Target: PH domain-containing protein from Bacteroidaceae (possibly a single domain of it).

Target sequence: MALPGLGLAIATTVYIYNSLCYVSLTDNSLIIRHKSNDKQKTVYSFSEIDAVIFEYSFLEGWKIGIRQGYIRKDYSILLMGKKELGELKKDLESYGIHVWTL

Starting minibinder: SDGDDDDDEEERKVAEEIVDELRDAANMILKRMRKMLKKAPKGSKRAKTIRRYIRAIKTLFKLAKKASKDGNLLLVLFHRTQIYFIKIAIQ

Co-folded model of the target and the binder:
């Protein structure tokens, strides 16, 4: 972790920061917005979602995976606190969405 | 967003929550490193390295905590990454 460790730490930090997302729900959709770019917005209709997977990643913290058939897309939700994460899981389940925590 | 107190307050709250979780992680890392130090030969290079890393983690956490009070999420993430890299390096 000496000299190359510092450069790698900076690069990793920039990667994590640029990966940070906010998650919000509407009556019928899950919306992913990137913190670093407001134009990076992805809308998932609940009818398109087969499952939502919460998974802890060593460096990135909690991530949310949106599965649509055989395709899964993961997003960093490090910005969500423990309480907000619990509420998100509860809300998703209340809409009938299968939620898994790995 | 700079200049908006509501946005700054929200980012500060997130940064502080990350530091709270980091406190638990750092304490677990330090506990493991103190066990490793106990097993290292006294006066060895390995013992010196472990002591240096313990001091570094303590300092980095203090810096992360200060950064979180300043609402500086990027700096919190940087010090968090440094702590985790020390964990990797000592393994």

Every structure and outcome described here was computed, and none was confirmed by experiment.

## Step 1: F85Y

Binder F85, on helix 3, lay against target L8, A9, T12 and L59. When binding was modelled for F85Y, the result was parity with the starting sequence, which remained the working design. The tyrosine kept those neighbours and added a hydrogen bond to target T12, perhaps only repaying the cost of taking its hydroxyl out of water.

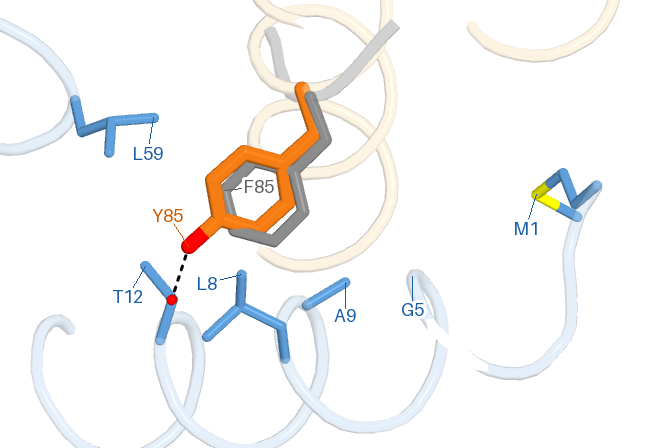
F85Y is shown near target L8, A9, T12 and L59, with the old side chain gray, the new one orange and target residues blue. Dashes in these pictures mark polar contacts in a single prediction; the discussion ignores those that don't recur across predictions.

## Step 2: E10I+K87A

Binder E10, on helix 1, sat near the like charge of target E84, while K87, on helix 3, grazed target F58. The predicted affinity of E10I+K87A came out ahead of the working design, and both swaps were kept. Binder I10 rested on target Y22, A87 had no lasting contact, and binder E11 settled against target K35. Trading a repulsion for a nonpolar contact may have helped in this setting, but the two swaps were not separated.

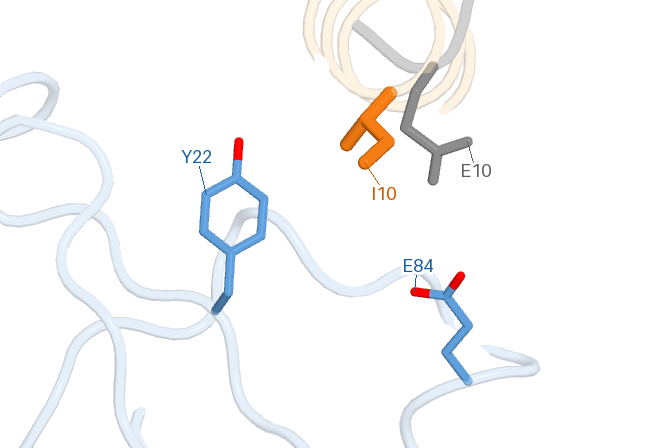
E10I is shown with target Y22 and E84.

## Step 3: I50L+L60H

Binder I50 and L60, on helix 2, made no regular contact with the target. With I50L+L60H in place, predicted binding was far weaker than for the working design, and the pair was dropped. The variant could not be placed reliably on the target. A polar histidine in place of leucine may have disturbed the binder's own fold, though neither swap was tried alone.

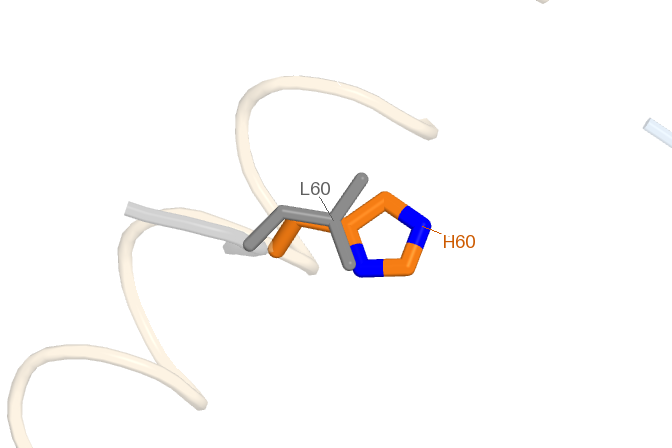
L60H is laid onto the earlier design's pose, with no target residue near enough to draw.

## Step 4: V14L+F78V

Binder V14, on helix 1, touched target L79, and F78, on helix 3, covered target L6, A9, I10 and T13. In the V14L+F78V variant, the modelled association was much weaker than in the working design, so neither swap was kept. L14 still met target L79, but V78 reached only target I10. Binder I18 also left target L78, and binder L77 left target Y17. Valine was probably too small to cover the target helix as the ring had, although the bulkier L14 may have contributed.

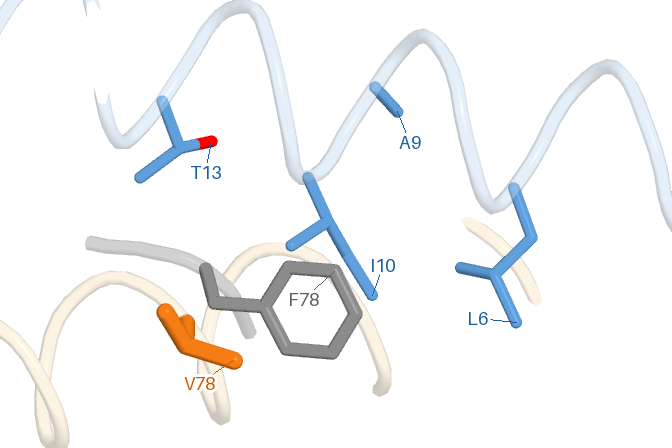
F78V is shown with target L6, A9, I10 and T13.

## Step 5: V14T

Binder V14, next to target L79, was now changed alone. Modelling of V14T gave a gain in binding over the working design, and the swap was carried forward. T14 stayed against target L79, binder I10 joined it there, and binder D7 formed a hydrogen bond to target Y22. Threonine keeps valine's branched shape while adding polarity, which may have let helix 1 seat better along this loop.

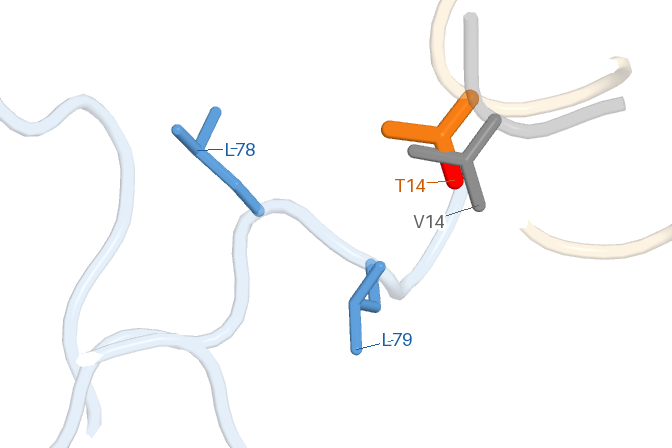
V14T is shown with target L78 and L79.

## Step 6: K13R+E17N

On binder helix 1, K13 had no stable partner and E17 only brushed target M80 and G81. Set against the working design, the computed affinity of K13R+E17N came out ahead, and both swaps were adopted. R13 lay along target M80, while N17 hydrogen-bonded to the backbone of target L79 and fitted against M80 and G81. Binder D7 gained a salt bridge to target R33 and now leaned on Y22 without a hydrogen bond. Binder I10 moved from target L79 to M80, and binder I88 left target F58. A short amide suits exposed backbone and a long arginine can cover methionine, so either swap could have helped.

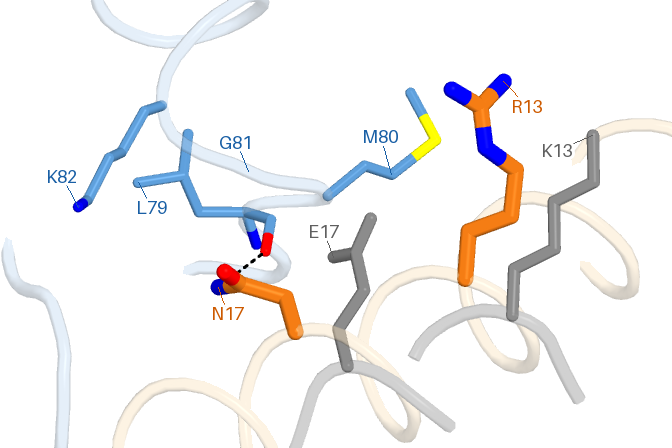
K13R and E17N are shown with target L79, M80, G81 and K82.

## Step 7: I83M

Binder I83, on helix 3, had no persistent target contact. With I83M in place, binding was predicted to be weaker than for the working design, so isoleucine stayed. The methionine found no partner either, and binder I10 picked up target L78. These contacts did not explain the loss.

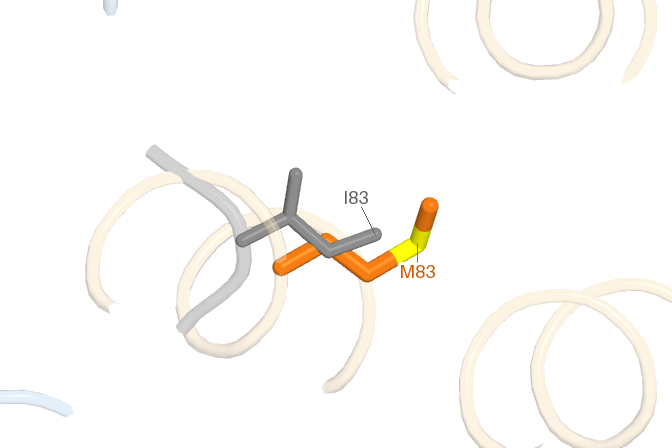
I83M is shown with no target residue close enough to draw.

## Step 8: I10L+I88V

Binder I10 touched target Y22 and M80, whereas I88, on helix 3, no longer engaged the target. In the I10L+I88V variant, the predicted hold on the target was far weaker than in the working design, and both swaps were discarded. L10 met target Y22 and L79, and V88 reached target F58. However, binder R13 and N17 no longer rested on target M80, and binder D7 came off target Y22. Leucine's different branching may have unsettled helix 1, but a role for I88V could not be excluded.

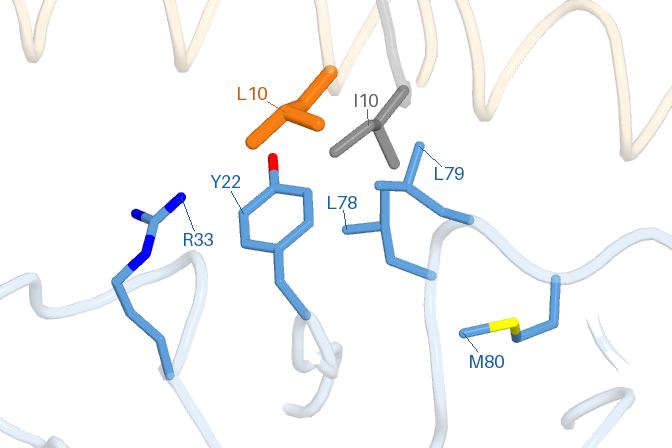
I10L is shown with target Y22, R33, L78, L79 and M80.

## Step 9: D7E+I10A

Binder D7 paired with target R33 and leaned on Y22, while binder I10 bridged target Y22 and M80. Computed binding for D7E+I10A showed a large loss relative to the working design, which was retained. E7 ended up near the like charge of target D38, without the salt bridge, and A10 touched only target L79. Binder R13 shifted from target M80 to L79, and binder E21 lost a hydrogen bond to target W62. The longer acid and smaller hydrophobic group probably reseated helix 1, though their shares were not resolved.

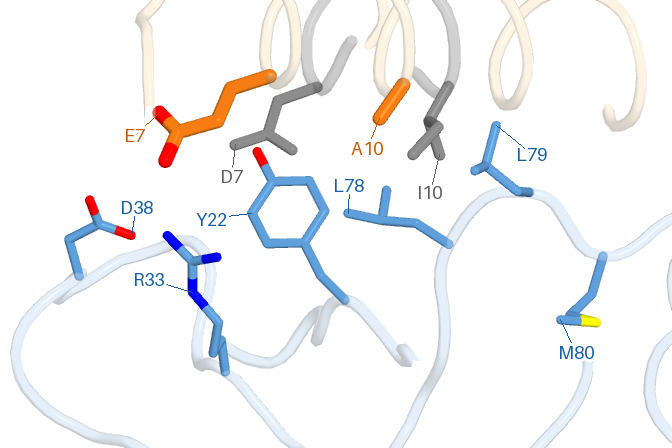
D7E and I10A are shown with target Y22, R33, D38, L79 and M80.

## Step 10: R80Y

Binder R80, on helix 3, hydrogen-bonded to the backbone of target L59. The predicted affinity of R80Y came out far behind the working design, and arginine was kept. No trustworthy bound arrangement emerged. A rigid tyrosine presumably could not reproduce arginine's flexible reach to that loop.

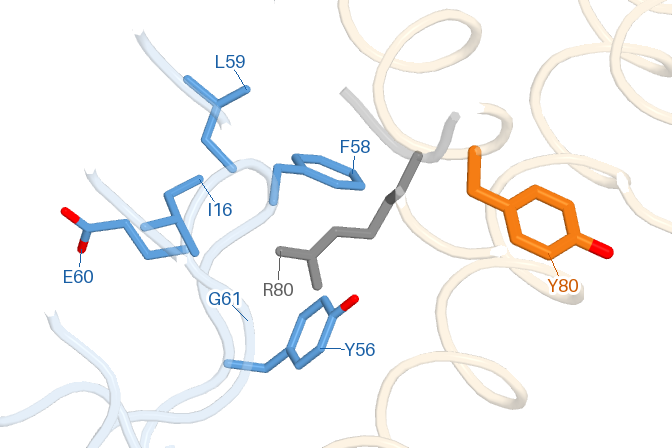
R80Y is laid onto the earlier design's pose, beside target I16, Y56, F58, L59, E60 and G61.

## Step 11: A89I

Binder A89, near the end of helix 3, skimmed target P4. With A89I in place, modelled binding was about the same as for the working design, which went unchanged. I89 made no lasting contact, although binder I88 regained target F58. The added bulk seemed to fall outside the useful interface.

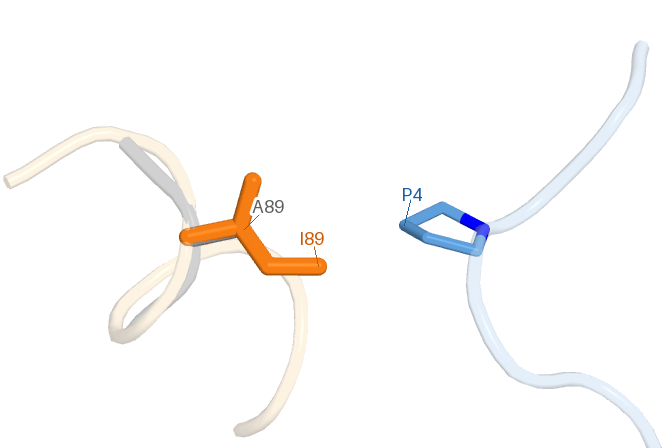
A89I is shown with target P4.

## Step 12: Y84I

Binder Y84, on helix 3, rested against target F58 and L59. In the Y84I variant, the computed interaction was weaker than in the working design, and the swap was rejected. I84 kept the same partners, and hydrogen bonds appeared from binder N17 to target E84 and from binder R80 to the backbone of target F58. Binder I10 and R13, however, lost target M80. Tyrosine's particular shape may have helped both helices sit well at once.

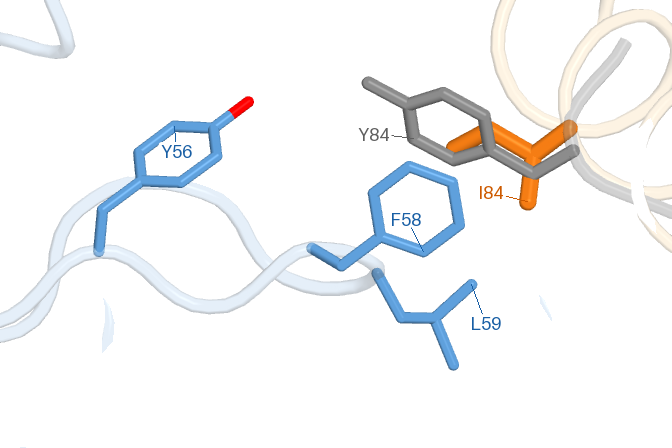
Y84I is shown with target Y56, F58 and L59.

## Step 13: E11Y+F85W

Binder E11, on helix 1, made a hydrogen bond to target Y17 and a salt bridge to K35, while binder F85 covered target L8, A9 and T12. When binding was predicted for E11Y+F85W, the result was a loss relative to the working design, and neither swap was kept. The binder shifted, bringing Y11 against target M80, E87 and L88 with a hydrogen bond to D91. W85 retained only target L8, and binder D7 lost target Y22 and R33. Removing the charge pair, enlarging the ring, or both could have driven the move.

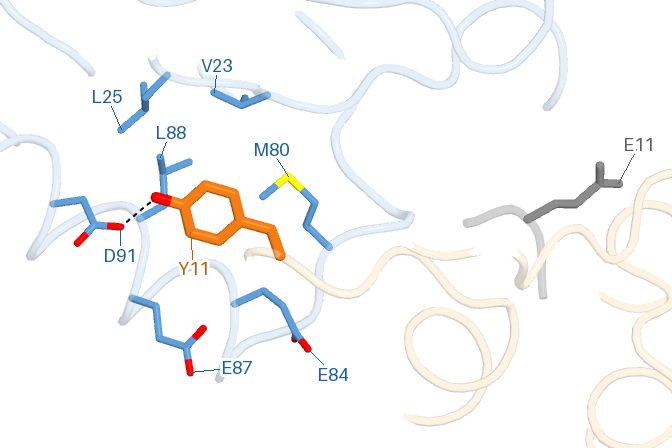
E11Y is shown with the old binder laid onto the new pose, near target M80, E84, E87, L88 and D91.

## Step 14: A56L

Binder A56, on helix 2, made glancing contact with target M1 and L3. The expected affinity of A56L came out even with the working design, so alanine stayed. L56 only brushed target L3, while binder F85 gained target P4 and binder I88 gained target F58. The position was probably too peripheral for a larger side chain to matter.

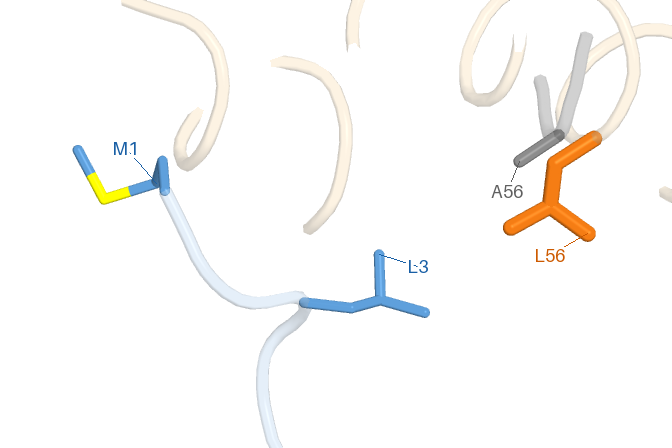
A56L is shown with target M1 and L3.

## Step 15: Y53W

Binder Y53, also on helix 2, just reached target P4. With Y53W in place, predicted binding was about the same as for the working design, and the swap was not adopted. The tryptophan had no regular partner, suggesting that the light contact had contributed little.

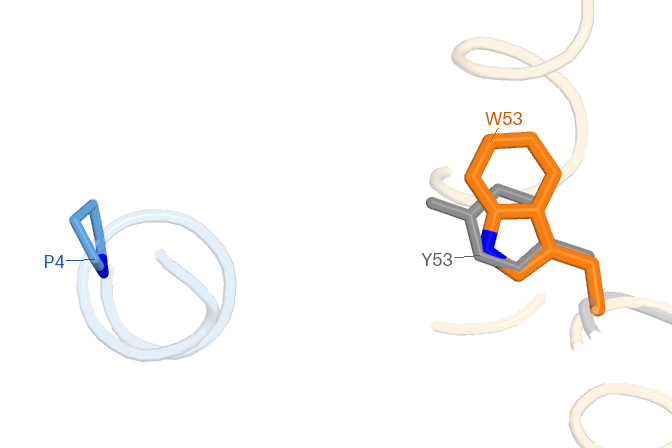
Y53W is shown with target P4.

## Step 16: I10E

Binder I10, against target Y22 and M80, was returned to its original glutamate. In the I10E variant, the modelled association was about as strong as in the working design, which kept isoleucine. E10 hydrogen-bonded to target Y22, binder I18 and E21 reached target L78, and E21 also hydrogen-bonded to target Y56. These gains may have offset binder D7 losing target Y22 and R33, and binder E11 losing its hydrogen bond to target Y17. A hydrophobic residue at position 10 thus appeared dispensable in this background.

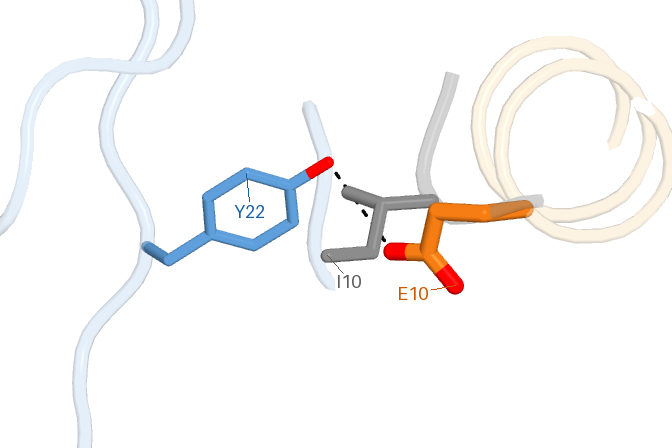
I10E is shown beside target Y22, with the old binder laid onto the new pose.

## Step 17: R13E+N17K

Binder R13 lay along target M80, and binder N17 engaged target M80, G81 and the L79 backbone. Modelling of R13E+N17K gave a large loss in binding relative to the working design, and the pair was dropped. E13 had no lasting contact and K17 only grazed target G81. Binder D7 also lost target Y22 and R33, and binder I10 lost target M80. Together, the swaps likely loosened helix 1 from this loop.

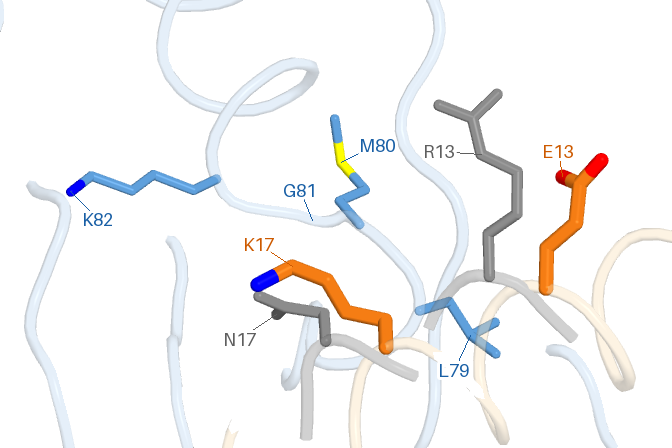
R13E and N17K are shown with target L79, M80, G81 and K82.

## Step 18: E21R+Y84W

Binder E21, on helix 1, hydrogen-bonded to target W62, and binder Y84 sat against target F58 and L59. The predicted affinity of E21R+Y84W came out behind the working design, so neither swap was kept. R21 lay against target Y56 instead, and W84 kept tyrosine's partners. Binder L22, A25 and R80 gained contacts with target F58, but binder T14 lost target L79. Arginine cannot accept a hydrogen bond from tryptophan, and the larger ring may have altered the fit, so either swap could have been responsible.

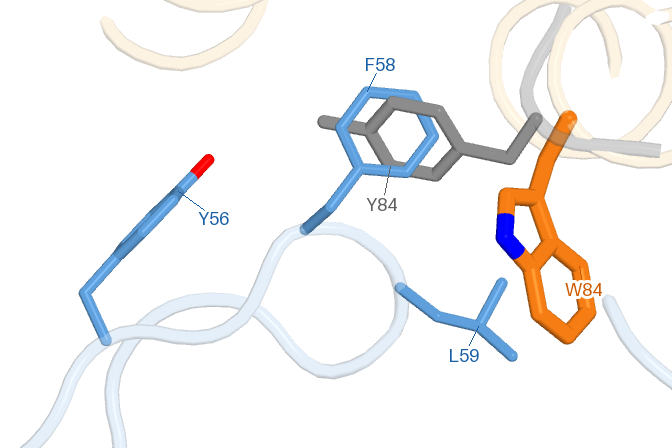
Y84W is shown with target Y56, F58 and L59.

## The final design

The best design carried E10I+K13R+V14T+E17N+K87A. It was predicted to bind far better than the starting sequence, and its interface was modelled with confidence.

Final sequence: SDGDDDDDEIERRTAENIVDELRDAANMILKRMRKMLKKAPKGSKRAKTIRRYIRAIKTLFKLAKKASKDGNLLLVLFHRTQIYFIAIAIQ

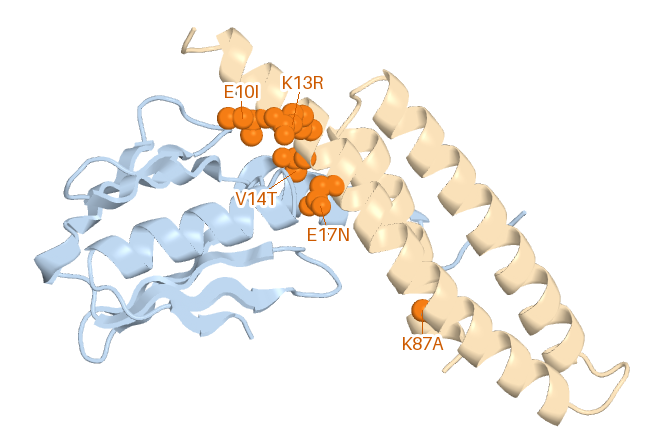
The final complex is shown with the target pale blue, the binder pale orange and the side chains that differ from the start as orange spheres.

## What the predictions favored

On binder helix 3, the favored design kept a largely hydrophobic face. F78, T81 and F85 covered the target helix from L6 to T13, with T81 hydrogen-bonded to T13, while binder L73, L74 and L77 gathered around target I16 and Y17. At the target's F58 and L59 loop, the predictions favored arginine at binder position 80 for its backbone hydrogen bond, and tyrosine at 84. Binder position 85 accepted either phenylalanine or tyrosine.

On binder helix 1, they favored more polar chemistry. Acidic D7 and E11 paired with target R33 and K35, and binder E21 hydrogen-bonded to target W62. The target loop from L78 to G81 was best met by a small branched T14, a long R13 and the neutral amide of N17. Binder position 10 could engage target Y22 with either isoleucine or glutamate once those residues were present.

The predictions argued against R80Y, Y84I and I83M individually. They also disfavored paired swaps that shrank binder F78, replaced D7, E11 or E21, or removed R13 and N17, as well as I10L+I88V, although blame within each pair remained open. Extra bulk at peripheral binder positions 53, 56 and 89 brought no predicted gain, and the hydrophobic residues at 50, 60 and 83 were best left alone even though they made no regular contact with the target.